# Side-chain changes in a minibinder against a bacterial DUF4347 domain-containing protein

The starting design was a 65-residue minibinder that lay with its second and third helices against a bacterial DUF4347 domain-containing protein. All structures and binding effects described here were predicted, and none was measured.

Target sequence: MSINRDLAHLLVLPEDQANASIVNGFLLHPQLRAKSIQVLPNAGGWKKVVEKFKKTHISKMQQNPLTQMVLLIDFDNRDDRLEHINNQIPDDLKDRVFILGVFNEPEKLKGCLRKNFEAIGEELAANCASNTDELWRHDLLRHNQDELKRMTTSVKPFLFIQNN

Starting binder: MSDEEINALAKALVEKFFGDEPYSEENYSAFYKVWQDMFNGAKSREDKQTLVRLLDKFWKEATKR

The two are predicted to dock like this:
């Protein structure tokens, strides 16, 4: 089932399979609008995420202002990785591109939480749906707060079913 | 499905899409397209969860080679 590109929609480009499994777990949440989000095949590395974004998605996003995009990458404990990737996003797309990920790597988060990746993703979605952020405040995830605030305004309204 | 059944299916799907060849983005993308159609078409949370685990095991099996 394809997303409707004529309505506001989110594309997710994960770095690797562990990140993909988290976002696929996110998709299990019953209030998520399944036609508003598509998970792309994982790119095989954070540099390949950036390369795929630049080669394939920049021009497509410039042609369709309804597309929002998540680059889902490991931060590998690097304070400078967010800045490196942000510098490669065209200014006209910065409001519609979001960089999220585990500060170390997903396996570390899984070990800390003692949950599998899909359970982690589903809990992250439950937090977003209920306007809470308990799991998002975990030491390995709390650096995402600024992006989460931006996405609450720009993405959440179309991503989740509101009011019930 | 049990984990053993999912492992066996993943191994069979790797054989189908890769044969004896090492991981390639082309063959992974071909599998991923089929997997995504199944995931979006699944009606129950339990079936979707099984498919997420299948994708994980497929990837692990495919990248061993």
């Amino acid at each position: 089932m394809s997303i409707n590109r004529d309505l506001a929609h989110l594309l997710v480009l994960p770095e690797d399979q562990a990140n993909a499994s988290i976002v696929n777990g996110f998709l299990l949440h019953p209030q998520l609008r399944a036609k508003s989000i598509q998970v792309l095949p994982n790119a095989g590395g954070w540099k390949k995420v950036v390369e795929k974004f630049k080669k394939t998605h920049i021009s497509k996003m410039q042609q369709n202002p309804l597309t929002q995009m998540v680059l889902l990458i490991d931060f590998d404990n690097r304070d400078d990785r967010l800045e490196h990737i942000n510098n490669q996003i065209p200014d006209d797309l910065k409001d519609r591109v979001f960089i999220l990920g585990v500060f170390n790597e997903p396996e570390k988060l899984k070990g800390c939480l003692r949950k599998n990746f899909e359970a982690i993703g589903e809990e992250l979605a439950a937090n977003c749906a209920s306007n809470t952020d308990e799991l998002w405040r975990h030491d390995l995830l709390r650096h995402n707060q600024d992006e989460l605030k931006r996405m609450t305004t720009s993405v959440k309204p179309f991503l989740f079913i509101q009011n019930n | 499905m049990s984990d053993e059944e999912i492992n066996a299916l993943a191994k069979a799907l790797v054989e189908k899409f890769f044969g004896d060849e090492p991981y390639s983005e082309e063959n992974y993308s071909a599998f991923y397209k089929v997997w995504q159609d199944m995931f979006n078409g699944a009606k129950s949370r339990e079936d979707k969860q099984t498919l997420v685990r299948l994708l994980d095991k497929f990837w692990k099996e495919a990248t061993k080679r």

On binder helix 2, Y28 and Y32 rested against the target loop around P41, while Y32 and Q36 hydrogen-bonded to the backbone of target strand residue V39. Binder F39 lay against target L27 and L28, and binder N40 bonded to the backbone of target M1. From helix 3, K48, V52 and W59 touched target L28, N24 and Q17 respectively. Binder R45 and R53 formed salt bridges with target E122 and E118, and binder D56 bonded to target S21, close to the like charge of E118.

1. The binder bearing L55Y was predicted to stick to the target worse than the starting design. Binder L55, on helix 3, had only grazed target Q17 and N24. The mutant could not be placed reliably, so a lack of room for the larger ring was only a guess.

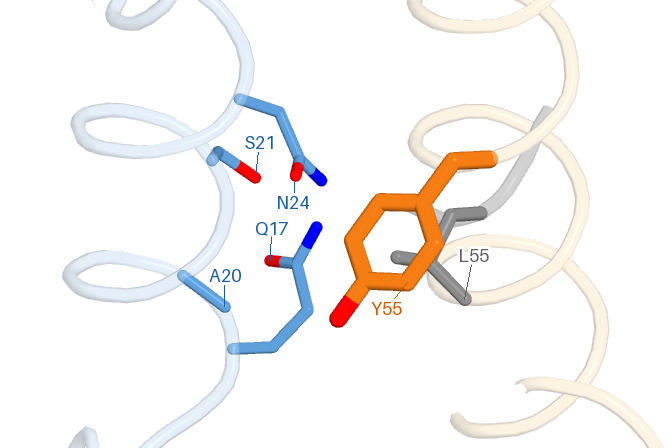
L55Y near target Q17, A20, S21 and N24, with the old side chain gray, the new one orange and target residues blue. Throughout, dashed lines are the polar contacts of just the one model drawn; the description keeps to bonds found in a majority of the models.

2. In this model, N40R with V52A appeared to leave the binder worse at binding. The changes replaced the asparagine bonded to target M1 and shortened the valine beside target N24. No dependable pose emerged, and neither change could be blamed alone.

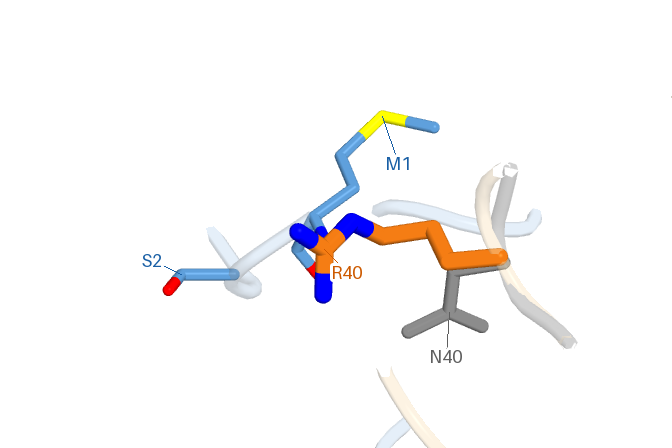
N40R laid onto the earlier design's pose, beside target M1 and S2.

3. The change was N40E, and the predicted hold on the target was tighter. Binder position 40 left target M1 for target A34 and K35, where a negative charge plausibly suited the lysine. The pose also shifted: binder Y23 met target P41, binder E25 paired with target K60, and binder Y28 bonded to the backbone of target V39. The gain may have come from this wider rearrangement. The N40E mutant became the running best.

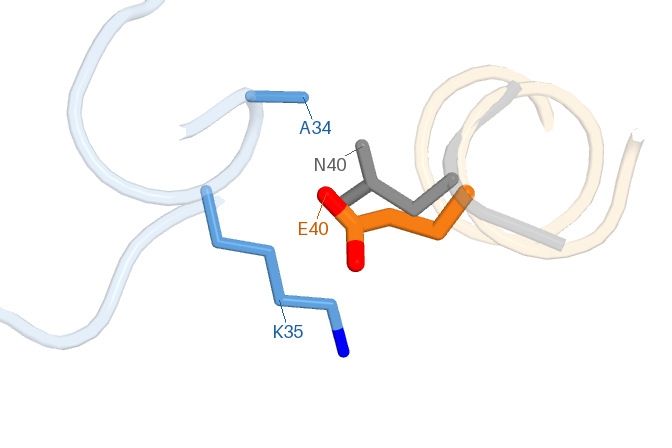
N40E beside target A34 and K35, with the old binder laid onto the new pose.

4. Q36A left a predicted binder about as good as the running best, and was not kept. Binder Q36 had bonded to the backbone of target A34 and I37, whereas alanine made no lasting contact. A new hydrogen bond from binder S29 to target Q38 and a salt bridge from binder E40 to target K35 may have compensated.

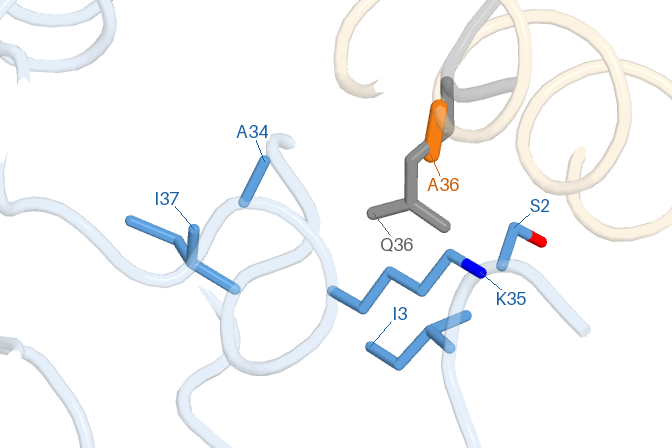
Q36A among target S2, I3, A34, K35 and I37.

5. The binder bearing R45K was expected to stick about as well as the running best, which stayed in place. Lysine preserved the salt bridge from helix 3 to target E122, as might be expected of another long, positive side chain. Binder D37 lost its pairing with target K35 at no evident cost.

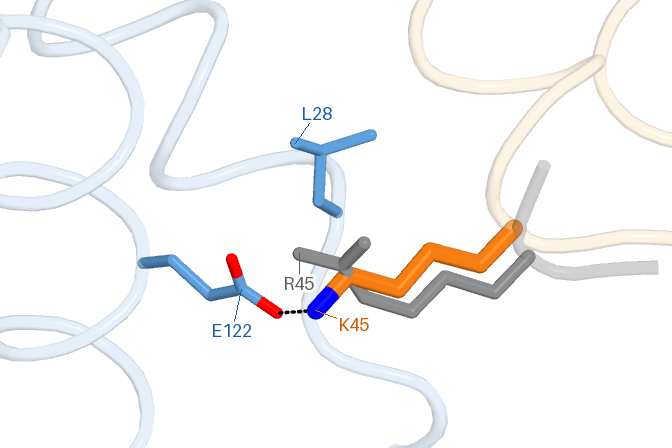
R45K beside target L28 and E122.

6. In this model, K33I with K48W appeared to leave the binder far worse at binding. Binder K33 had leaned on target M1 and S2, and binder K48 had brushed target L28. Stiffer hydrophobic groups may have fitted poorly where the flexible lysines sat, but without a trustworthy pose the cause stayed unclear.

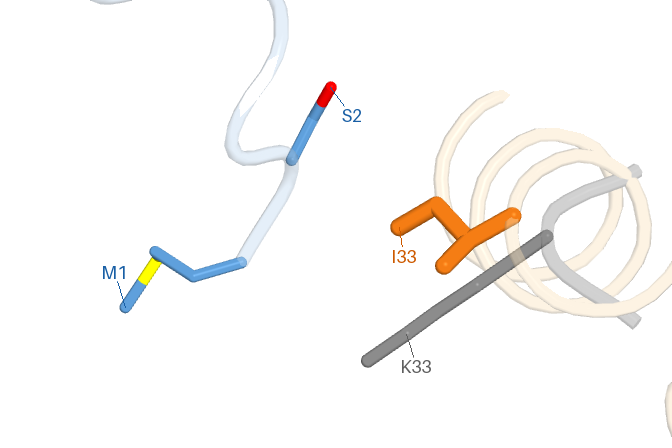
K33I beside target M1 and S2.

7. With Y32W, the computed hold was neither clearly tighter nor looser, and tyrosine stayed. Tryptophan gave up the bond to the backbone of target V39, but bonded to target S2 and covered target Q38 and V39. Another large aromatic side chain seemed an acceptable match for this strand.

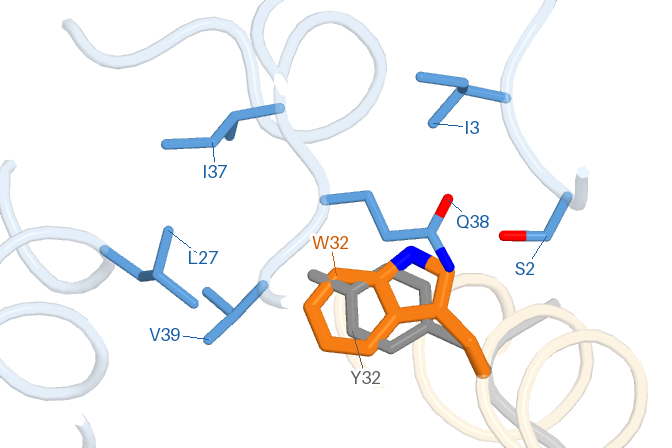
Y32W among target S2, I3, L27, I37, Q38 and V39.

8. E25K made for a weaker predicted binder. On helix 2, binder E25 had formed a salt bridge with target K60, and the change put positive charges side by side. Turning attraction into repulsion was the likely cause, and new helix 3 contacts with target Q17 and N42 did not make up for it.

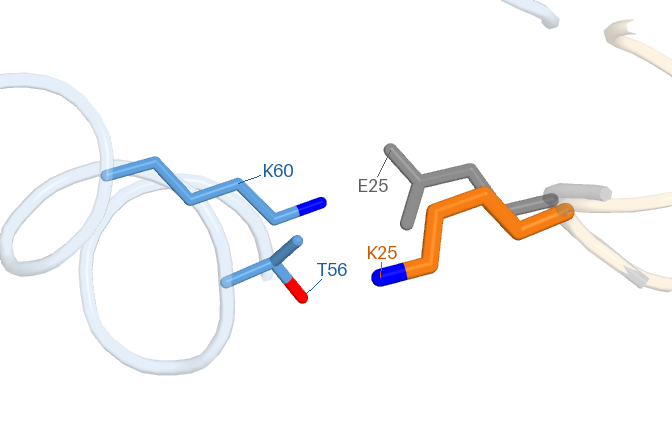
E25K beside target T56 and K60.

9. The binder bearing Q49V and R53Q was predicted to stick worse than the running best. Both helix 3 residues had engaged target E118, Q49 by a hydrogen bond and R53 by a salt bridge. Valine kept only the contact with target L28, and the new glutamine found no steady partner. Releasing E118 probably hurt, though this mutant could not separate the changes.

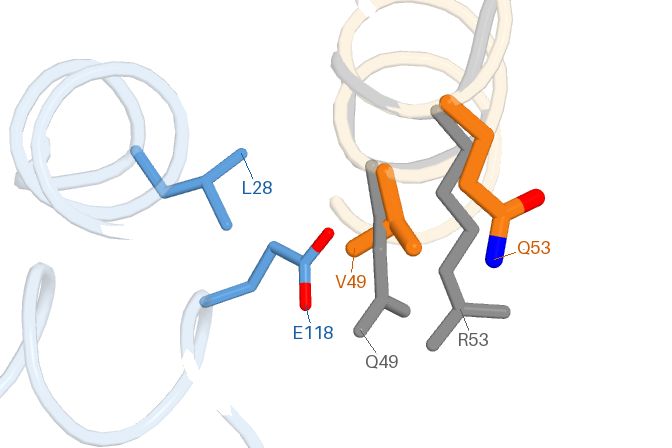
Q49V and R53Q beside target L28 and E118.

10. In this model, R53V appeared to leave the binder worse at binding. The short, uncharged valine lost the salt bridge to target E118, and binder Q49 lost its hydrogen bond there too. Like the previous mutant, this suggested that E118 favored a long, positive partner.

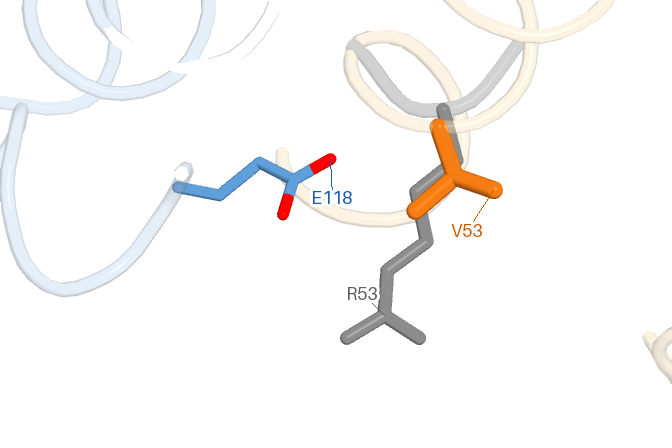
R53V beside target E118.

11. The change was W59G, and the predicted hold was far tighter. The tryptophan on helix 3 had pressed against target P41, which glycine hardly reached. Elsewhere, binder E25 gained contact with target T56 and a hydrogen bond to target H57, and binder Y28 met target L40, while some packing against target S2, L27 and L28 disappeared. Glycine usually destabilizes a helix, so the benefit probably came from removing bulk and letting helix 2 settle. W59G joined N40E in the running best.

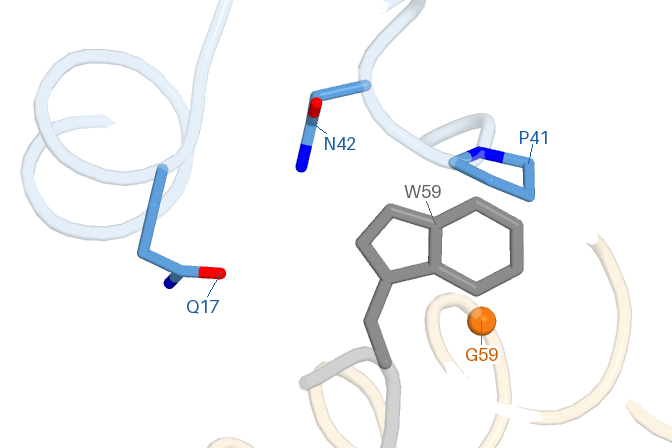
W59G near target Q17, P41 and N42.

12. Y28F left a weaker binder in the prediction. Binder Y28 had lain along target V39, L40 and P41 and bonded to the V39 backbone. Phenylalanine, which lacks only the hydroxyl, retained just the P41 contact. The hydroxyl therefore seemed to anchor the ring at the end of the target strand.

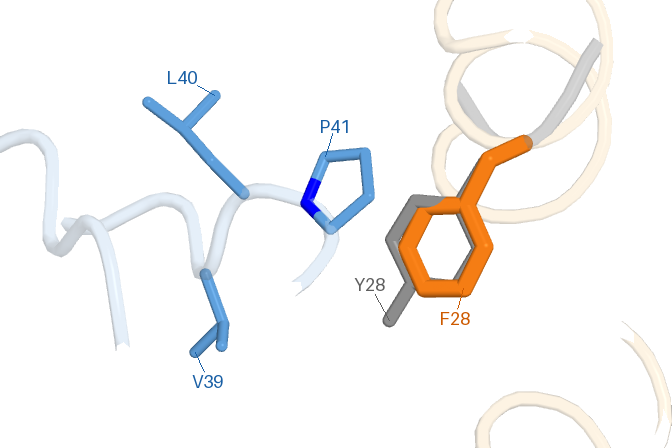
Y28F beside target V39, L40 and P41, with the old binder laid onto the new pose.

13. The binder bearing D56Y and T63F was computed to stick far worse than the running best. Binder D56 had hydrogen-bonded to target Q17 and N24, whereas tyrosine merely rested on Q17. Binder position 63 moved from target P41 to A43. Binder S29 and Y32 also lost their bonds to target Q38 and V39, suggesting that one or both new rings on helix 3 disturbed the seating of helix 2.

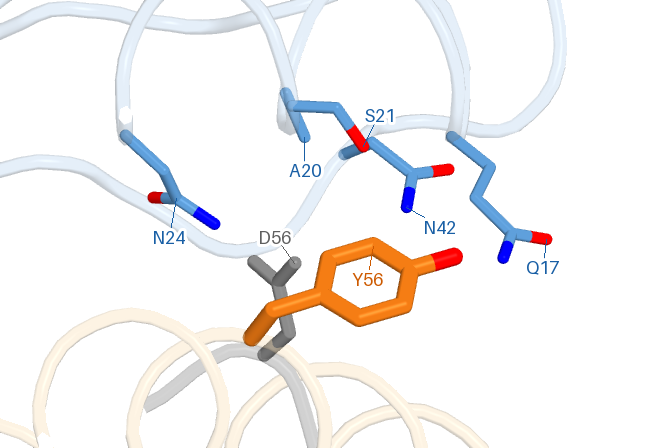
D56Y among target Q17, A20, S21, N24 and N42.

14. In this model, V52T with D56H appeared to leave the binder worse at binding. Threonine touched target N24 as valine had, but histidine lay against target Q17 without the aspartate's hydrogen bonds. Links from binder E25 to target H57 and from binder E40 to target K35 also broke. Losing D56 was again a plausible cause, although it was never changed alone.

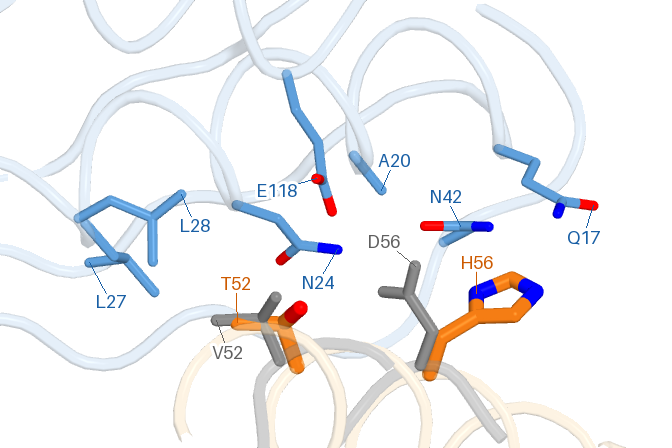
D56H and V52T among target Q17, A20, N24, L27, L28, N42 and E118.

15. With R45L, the modelled hold was about the same, and arginine stayed. Leucine traded the salt bridge with target E122 for nonpolar contact with target L28, while binder Q49 lost its bond to target E118. Charge thus seemed dispensable at position 45 when packing could replace it.

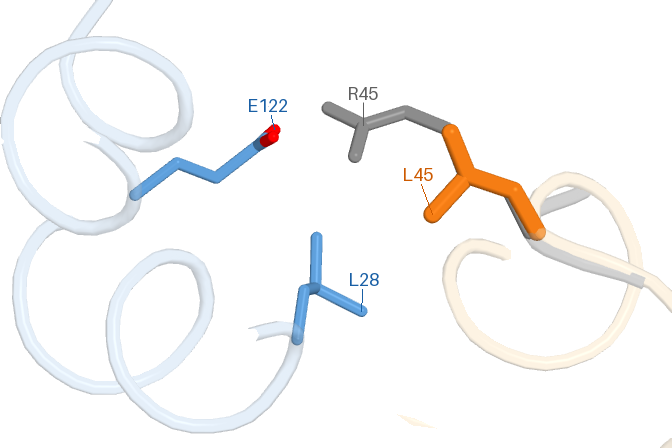
R45L beside target L28 and E122.

16. Q36A with V52L made a stronger predicted binder. Alanine gave up the bonds to the backbone of target A34 and I37. Leucine kept valine's contact with target N24 and also reached target L27 and L28, a hydrophobic patch suited to its longer side chain. Nearby, binder K48 settled against target L28, and binder R45 added a salt bridge to target E118. Since Q36A alone had been neutral, V52L was the likelier source of the gain, though that test preceded W59G. Both changes entered the running best.

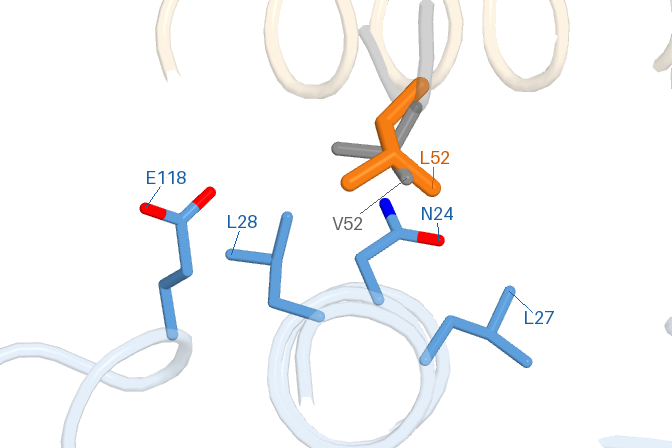
V52L among target N24, L27, L28 and E118.

17. The binder bearing R45K, on this newer background, was predicted to stick about as well as the running best. Lysine held target E122 but lost arginine's additional bridge to target E118. Position 45 again looked tolerant, and the change was not kept.

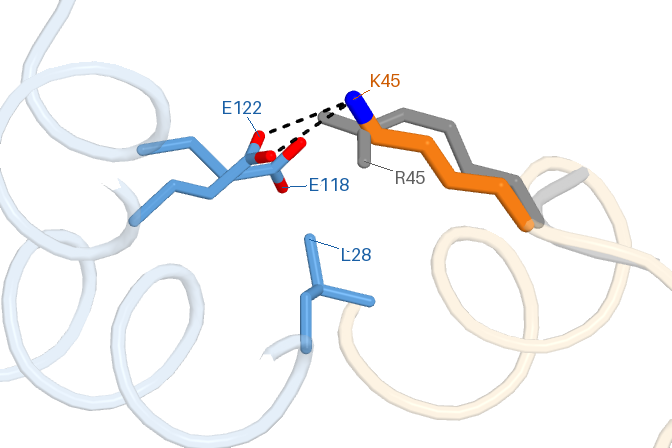
R45K near target L28, E118 and E122.

18. In this model, Y32N with L52Q appeared to leave the binder far worse at binding. Binder Y32 had stretched along target I37, Q38 and V39, bonding to the backbone at I37 and V39, while asparagine only touched Q38. Glutamine at binder position 52 gained a bond to the backbone of target N24 but lost target L27. Poorer coverage of the strand and a polar group on the hydrophobic patch could each have contributed.

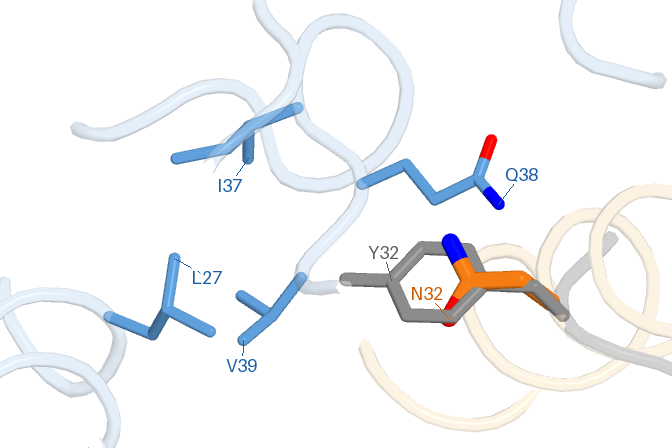
Y32N near target L27, I37, Q38 and V39.

The best design overall was mutant 16, carrying Q36A, N40E, V52L and W59G. It was predicted to bind far better than the start, with a confidently modelled interface.

Final binder: MSDEEINALAKALVEKFFGDEPYSEENYSAFYKVWADMFEGAKSREDKQTLLRLLDKFGKEATKR

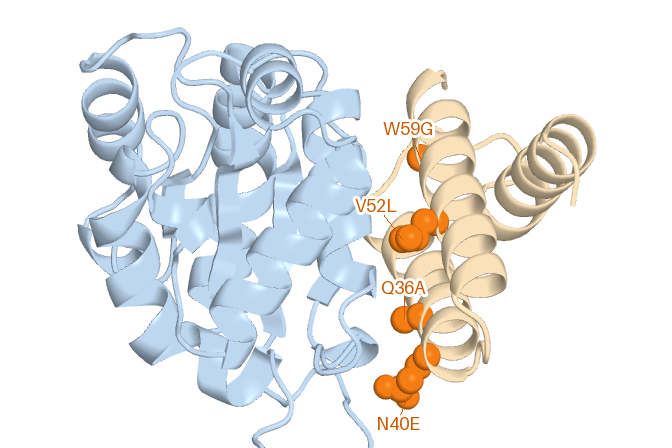
The final complex, with the target pale blue, the binder pale orange and the side chains that differ from the start as orange spheres.

Against this target, the predictions favored aromatic residues capable of hydrogen bonding along the target strand and loop from I37 to P41: tyrosine at binder position 28, and tyrosine or tryptophan at 32. On either side, they favored glutamates at binder positions 25 and 40, which in the final design paired with target K52 and K35, with E25 also lying against target K60.

On helix 3, they favored leucine at 52 against target N24, L27 and L28, very little bulk at 59, and probably aspartate at 56 for target Q17 and N24. Arginine was preferred at binder position 53, although its bridge to target E118 was not among the final contacts. Binder positions 36 and 45 tolerated the replacements tried. The predictions argued against a positive charge at binder position 25 or removing the hydroxyl at 28 and, less certainly, against a small residue at 32, polar groups at 52, and new aromatic rings along helix 3.